# Side-chain preferences at a nanobody interface with a YdhG-like protein

The starting design is a 125-residue nanobody that sits against a YdhG-like domain-containing protein from unclassified Chloroflexota, mainly through CDR2 and CDR3. All structures and binding effects described here come from computation rather than experiment. Residues are numbered sequentially along each chain, not by an antibody scheme.

Target sequence: MPTPASVEEYIAALPEAQRGPLQQLRAAVVGAAPEATEVITYQMPGLRLDDRFLVSYAAYRRHYSLFPASDAVVETLGDEVRPYLAGRGTIRFPADRPIPVDLVRRIVEVRLREHAAHGRRR

Starting nanobody: QVQLVESGGGSVQAGGSLRLSCAASGKTDSLAIMGWFRQAPGKEREGVAALWGDGSITYYADSVKGRFTVSLDNAKNTVYLQMNSLKPEDTALYYCAAKRPPGADVLAASEYDYWGQGTQVTVSA

Co-folded model of the target and the binder:
């Protein structure tokens, strides 16, 4: 598939039923990191902050994914995020129920703290 | 096309250290995950360590956490695996691998599209 030119183009190409939920996921992600830049990376929507990867997310047939489930995310959020972990590094939200937008915001907040700590070290 | 070339393998006594390198060339700007895998004689290939494309996020198998460090030199398109406190159980053929889109599990070998030839690590008691 061709890489979309923008997040808007990505969403416009989705099946209609997925557009609303993906816009809600996008809004939660962007709202939690207002200084980050929206990009297309790895053929999917994402955010970069200080020219470094922060998060990415995508719609699939039966779920929405949020990347990454880093060790910091898993350890900080614990049992709250565990039901959504799908192997090492991936968070999945089932398409048959609402995306937990408050959890999404907290995941991004953990990523922001992790990102700030690593940016100062190197 | 992406090509991966490992180096840095060798023999060392238990407690020693080695640093593996994986030089990536070709169309590397689209790679999401790069990882290290190993296969000991008579065992299945297992994930050891992986990193997200810019090197900011890393993952480790439990058996190596605290002892191994994966890192990236973006300027050289080279991924490193620093292996400290080596044990005889770490003896294996080590492979570098890469994949383009994120999948479900960054340490699952079946999700990786590109593989190097492997470099042997032998740890003596």
């Amino acid at each position: 598939m061709p890489t979309p030119a923008s997040v808007e183009e990505y969403i416009a190409a989705l099946p209609e039923a997925q557009r609303g939920p993906l816009q809600q996921l996008r809004a939660a992600v962007v709202g939690a990191a207002p200084e980050a830049t929206e990009v297309i990376t790895y053929q999917m929507p994402g955010l970069r902050l200080d020219d470094r990867f922060l998060v990415s997310y995508a719609a699939y047939r039966r779920h929405y994914s949020l990347f990454p489930a880093s060790d910091a995310v898993v350890e900080t959020l614990g049992d709250e995020v565990r039901p959504y972990l799908a192997g090492r590094g991936t968070i999945r939200f089932p398409a048959d129920r609402p995306i937990p937008v408050d959890l999404v915001r907290r995941i991004v907040e953990v990523r922001l703290r992790e990102h700030a700590a690593h940016g100062r070290r190197r | 096309q992406v090509q991966l070339v490992e180096s840095g393998g060798g023999s060392v006594q238990a407690g020693g250290s080695l640093r593996l390198s994986c030089a990536a060339s070709g169309k590397t700007d689209s790679l999401a995950i790069m990882g290290w895998f190993r296969q000991a004689p008579g065992k299945e290939r297992e994930g050891v360590a992986a990193l997200w494309g810019d090197g900011s996020i890393t993952y480790y198998a439990d058996s190596v956490k605290g002892r191994f460090t994966v890192s990236l030199d973006n300027a050289k398109n080279t991924v490193y695996l620093q292996m400290n406190s080596l044990k005889p159980e770490d003896t294996a053929l080590y492979y570098c691998a890469a994949k383009r889109p994120p999948g479900a599990d960054v340490l699952a070998a079946s999700e990786y599209d590109y593989w190097g030839q492997g470099t042997q690590v032998t740890v003596s008691a």

Binder residues A32, W52, I57 and P102 cover a largely hydrophobic target patch comprising Y42, M44, F53, F67 and P68. Binder residues 103–107 follow the target loop from G87 to T90, making backbone hydrogen bonds, and framework K65 forms a salt bridge with target D71. This design is the first baseline, the best design so far against which a variant is judged.

## 1. W52F

Binder W52, in CDR2, packs against target Y42, F53, F67 and P68. The predicted effect of W52F on binding is neutral, and the baseline stands. Phenylalanine reaches the same residues, suggesting that the smaller aromatic ring suffices.

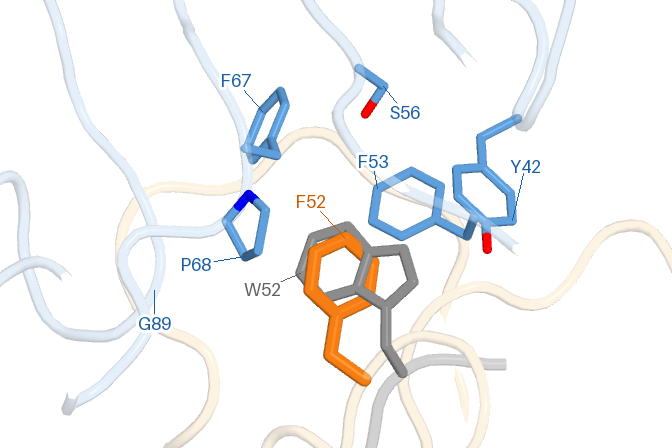
W52F beside target Y42, F53, F67 and P68, with the old side chain gray, the new one orange and target residues blue. Only one of the repeated predictions is pictured each time, with dashes for its possible hydrogen bonds; the text goes by what most predictions agree on, which may be fewer bonds.

## 2. I57V

Binder I57, also in CDR2, touches target F53, P68, S70 and R111. With I57V adopted, the target is predicted to be held more tightly, so this variant becomes the baseline. Valine keeps only P68 and S70, but binder Y59 gains a hydrogen bond to the target's A69 backbone. The shorter side chain may let CDR2 settle more favorably.

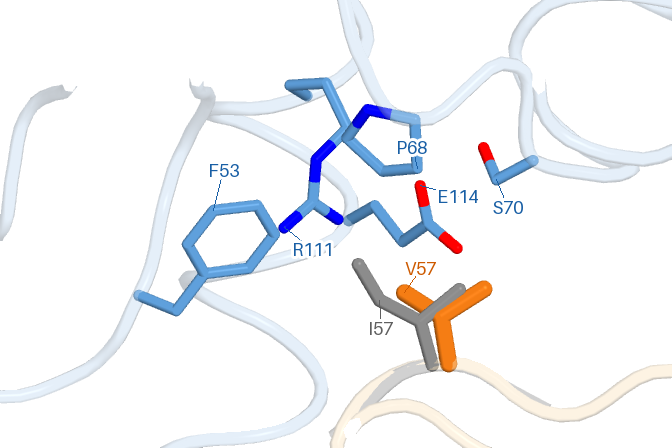
I57V with target F53, P68, S70 and R111.

## 3. P102K

In CDR3, binder P102 rests on target M44 and F67. Following P102K, the nanobody is expected to bind about as tightly as the baseline, which is retained. Lysine only grazes target Y60, and the pose shifts. Binder S30 meets target Q43, the P101 backbone bonds to target Y60, and the G103 backbone trades target T90 for R92. These contacts may offset the lost packing.

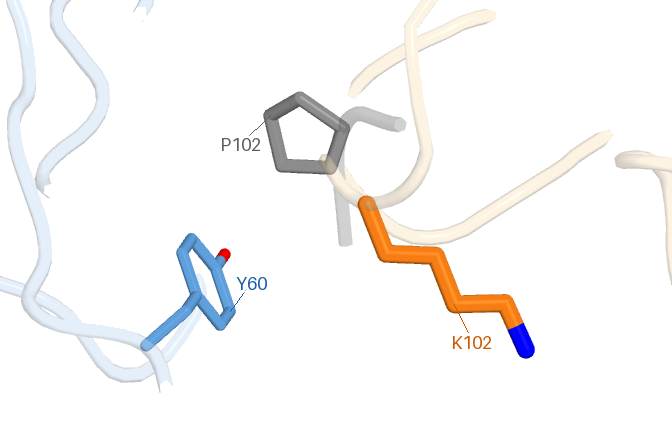
P102K near target Y60, with the old binder superimposed on the new pose.

## 4. V106P

Binder V106 packs on target R88, and their backbones are hydrogen bonded. One would expect the V106P variant to bind more weakly, and it is set aside. Proline, which has no amide hydrogen, keeps the packing but loses the bond. Binder Y59 also loses its bond to target A69, and a new backbone bond between binder A104 and target G89 apparently cannot compensate.

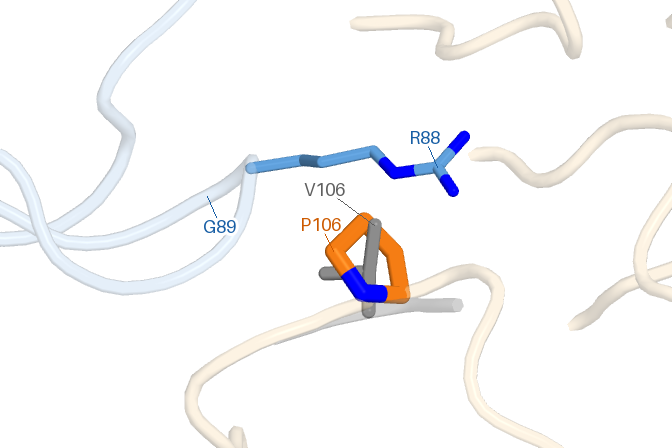
V106P with target R88 and G89.

## 5. L107I

Binder L107 also lies against target R88. Predicted binding after L107I is worse than that of the baseline, so leucine stays. Isoleucine still touches R88, but the bond from binder Y59 to target A69 disappears. Branching next to the backbone may disturb the local fit.

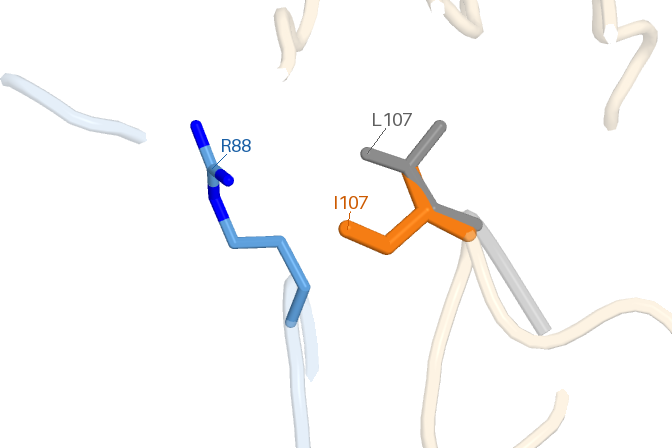
L107I beside target R88.

## 6. Y59R/G103K

Binder Y59 bonds to the target's A69 backbone and packs on R88 and G89, while the backbone of binder G103 bonds to target T90. The computed effect of Y59R/G103K is a large reduction in binding, and neither substitution is kept.

R59 retains the A69 bond and adds a bond to the target's R88 backbone and a salt bridge with D71; K103 retains the T90 bond. However, binder V106 loses its backbone pairing with target R88, and binder P102 leaves target M44. Placing arginine beside the positively charged R88 may be costly, although this variant cannot separate the two substitutions.

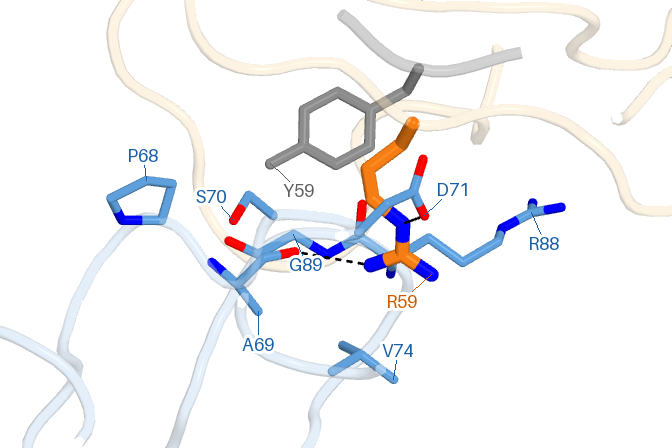
Y59R with target A69, S70, D71, R88 and G89.

## 7. R100G

Binder R100 makes only marginal contact with target Y42 and Q43 in the baseline. With R100G, the target is predicted to be held about equally tightly, and the baseline is unchanged. Glycine makes no lasting contact, and the salt bridge between binder K65 and target D71 lapses. Neither that bridge nor the arginine appears essential.

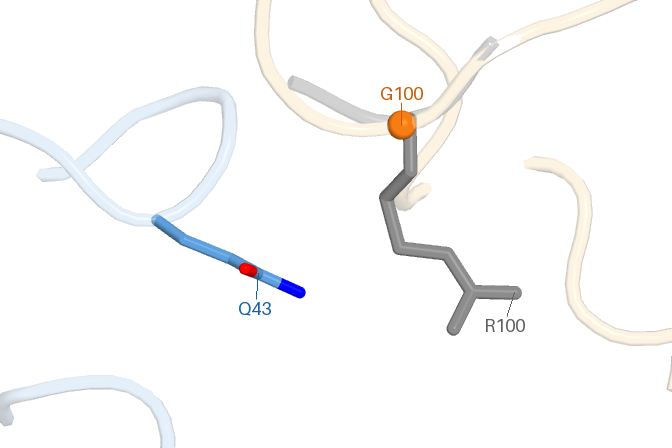
R100G near target Q43.

## 8. P101Q

Binder P101 lightly brushes target Y42 and M44. Following P101Q, the nanobody is expected to bind more tightly, and the substitution is carried forward. Glutamine packs on Y42 and hydrogen bonds to its backbone. Its long polar side chain probably exploits a loop edge that proline hardly engages.

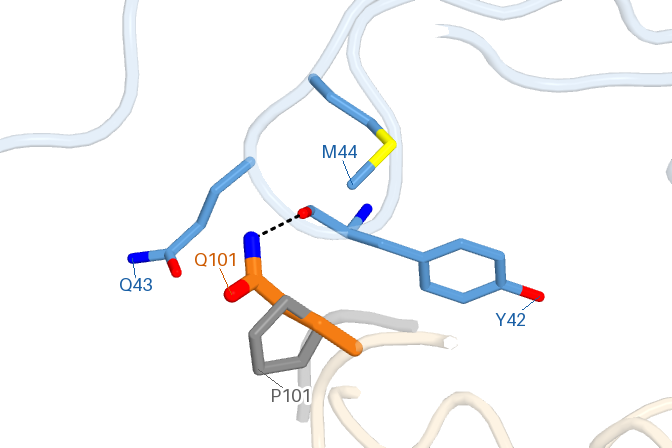
P101Q with target Y42, Q43 and M44.

## 9. A32L/P102F

Binder A32, in CDR1, packs on target Y42, and binder P102 on target Y42 and F67. One would expect A32L/P102F to bind more weakly than the baseline, which remains in place. F102 additionally reaches target M44 and F53, but L32 scarcely meets Y42. Binder W52 loses target F67, and binder Q101 loses its bond to target Y42. The combined bulk may displace useful neighbors, with neither substitution singled out.

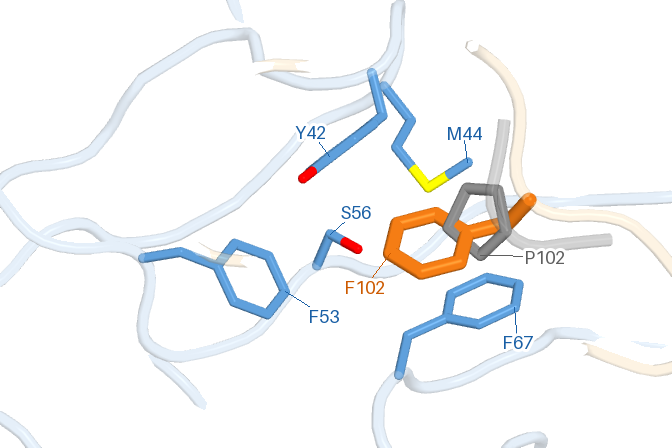
P102F among target Y42, M44, F53 and F67.

## 10. D105L

Binder D105 lies against target G87 and R88. Modelled binding after D105L is worse than the baseline's, so aspartate is kept. Leucine finds no stable contact, and binder V106 loses its backbone bond with R88. A short, acidic side chain plausibly suits this arginine-bearing loop better.

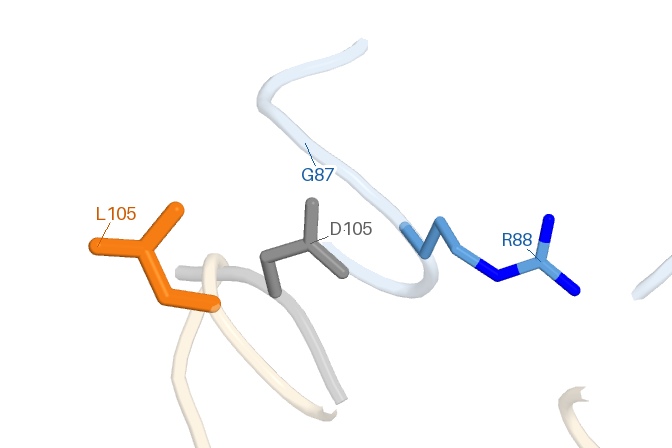
D105L near target G87 and R88.

## 11. W52F/L107F

Binder W52 contacts target Y42, F53, F67 and P68, while binder L107 contacts target R88. The predicted effect of W52F/L107F is an improvement, and both substitutions enter the baseline. F52 gives up Y42, F107 stays on R88, and binder Y59 gains packing on target A69.

An aromatic ring can lie favorably against arginine. Since W52F alone is predicted to be neutral in the starting design, L107F may be the larger contributor, but it is not tested alone.

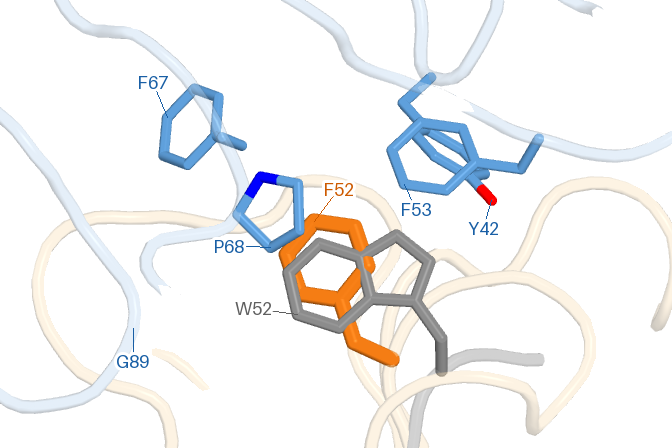
W52F with target Y42, F53, F67 and P68.

## 12. V106Q

Binder V106 still packs on target R88 and pairs with its backbone. Should V106Q be adopted, the target would be held more weakly according to the prediction, so valine remains. Glutamine preserves both contacts and adds hydrogen bonds to target R88 and T90, yet binder Y59 loses target A69 and S70. As with proline, the cost may lie partly in unsettling Y59.

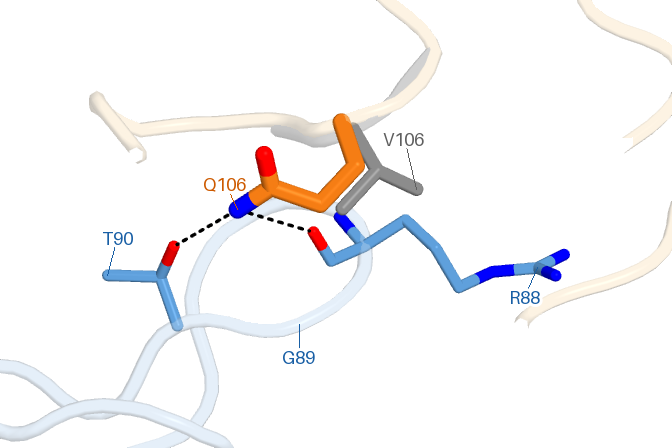
V106Q with target R88, G89 and T90.

## 13. Q101P/A104W

In the baseline, binder Q101 now bonds to target Q43, and the backbone of binder A104 to target T90. Following Q101P/A104W, the nanobody is expected to bind less tightly, and the pair is discarded. W104 adds packing on target A86 and G87 and a backbone bond with R88, but P101 loses the Q43 bond. Binder Y59 and D105 also lose their bonds to target A69 and R88, respectively. Undoing P101Q plausibly contributes, leaving the tryptophan's own effect unresolved.

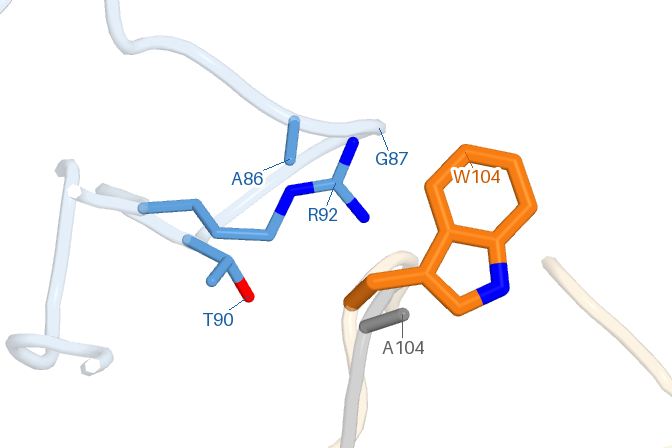
A104W with target A86, G87, T90 and R92.

## 14. T58I

Binder T58, in CDR2, only skims target D71. One would expect T58I to bind about as tightly as the baseline, which is retained. Isoleucine has no persistent target contact, consistent with a peripheral position.

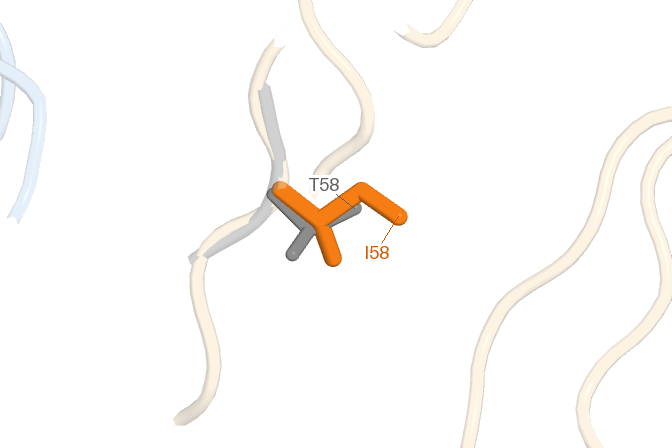
T58I, with no target residue close enough to be drawn.

## 15. A32P/S56G

Binder A32 touches target Y42, and binder S56 touches target H118. Predicted binding after A32P/S56G is on par with the baseline, and neither substitution is adopted. P32 keeps Y42, G56 largely withdraws from H118, and binder P102 loses target Y42. These contacts may be minor, although opposing effects could cancel.

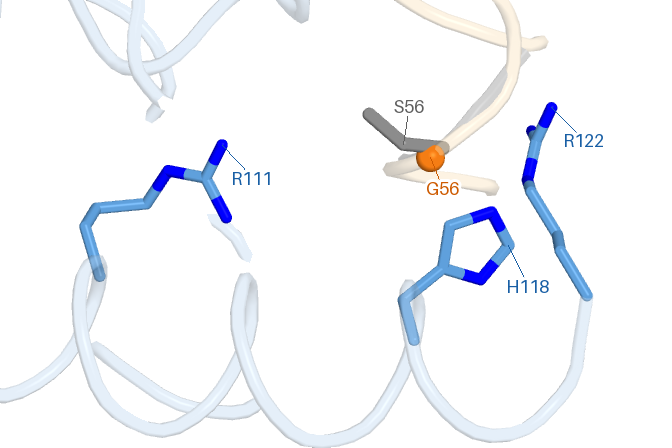
S56G near target R111, H118 and R122.

## 16. G103K

Binder G103 bonds to target T90 through its backbone. The computed effect of G103K is neutral, leaving the baseline unchanged. Lysine preserves this bond, although binder Y59 stops packing on target A69 and binder Q101 loses its bond to target Q43. This tolerance points toward Y59R as the main liability in variant 6, with the caveat that the baselines differ.

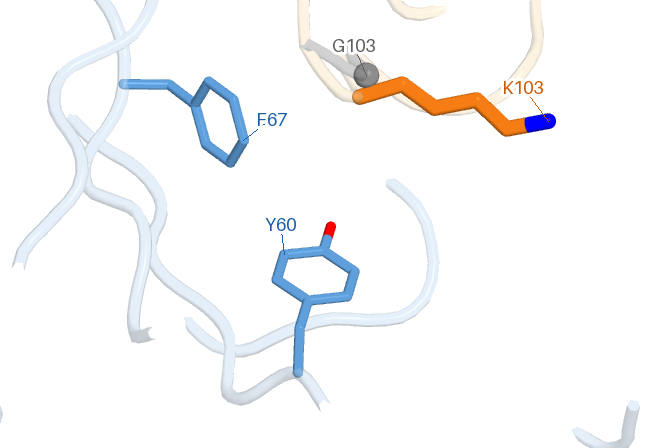
G103K near target Y60 and F67.

## 17. P102V

Binder P102 packs on target Y42, M44 and F67. With P102V, the target is predicted to be held more weakly, so proline stays. Valine loses M44, and binder Y59 stops packing on target A69. Proline may fit this pose particularly well, whereas the tolerated lysine comes with a different pose and compensating contacts.

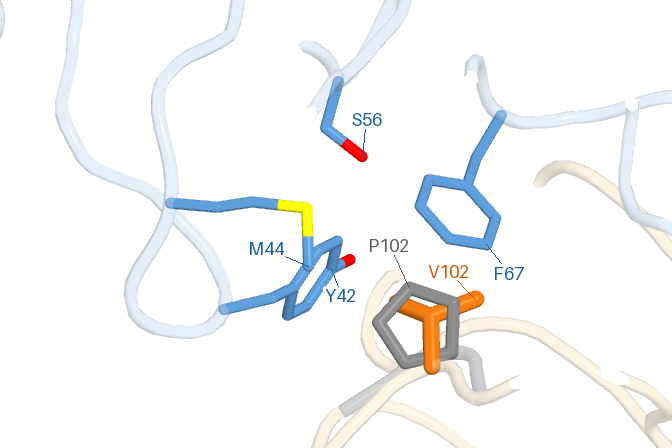
P102V with target Y42, M44 and F67.

## 18. The resulting design and the target's preferences

The best design is variant 11, which carries W52F/I57V/P101Q/L107F. Its predicted binding is far better than that of the starting nanobody, and its interface is modelled with confidence.

Final nanobody: QVQLVESGGGSVQAGGSLRLSCAASGKTDSLAIMGWFRQAPGKEREGVAALFGDGSVTYYADSVKGRFTVSLDNAKNTVYLQMNSLKPEDTALYYCAAKRQPGADVFAASEYDYWGQGTQVTVSA

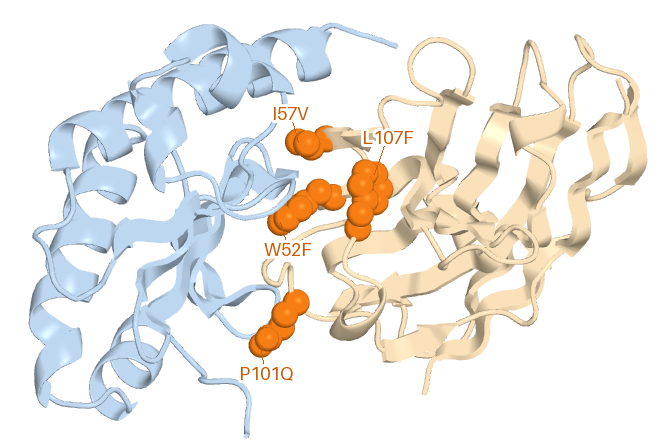
The final complex, with the target pale blue, the binder pale orange and side chains that differ from the start shown as orange spheres.

On the target's hydrophobic patch, the predictions favor an aromatic residue at binder position 52, the compact valine at 57 and proline at 102. Glutamine at binder position 101 supplies a hydrogen bond to the neighboring target Y42–Q43 loop.

Around target R88, they favor binder Y59, D105, V106 and F107, the last supported only together with F52. Backbone bonds to target R88 and T90 appear to anchor CDR3. The bond from binder Y59 to target A69 often tracks better predicted binding, though it is not sufficient. Binder positions 58, 100 and 103 tolerate the substitutions tried.

The predictions argue against proline or glutamine at binder position 106, isoleucine at 107, leucine at 105, valine at 102, combined bulk at 32 and 102, and probably arginine at 59. They give little reason to add contacts that displace those already holding the target's A69 and R88.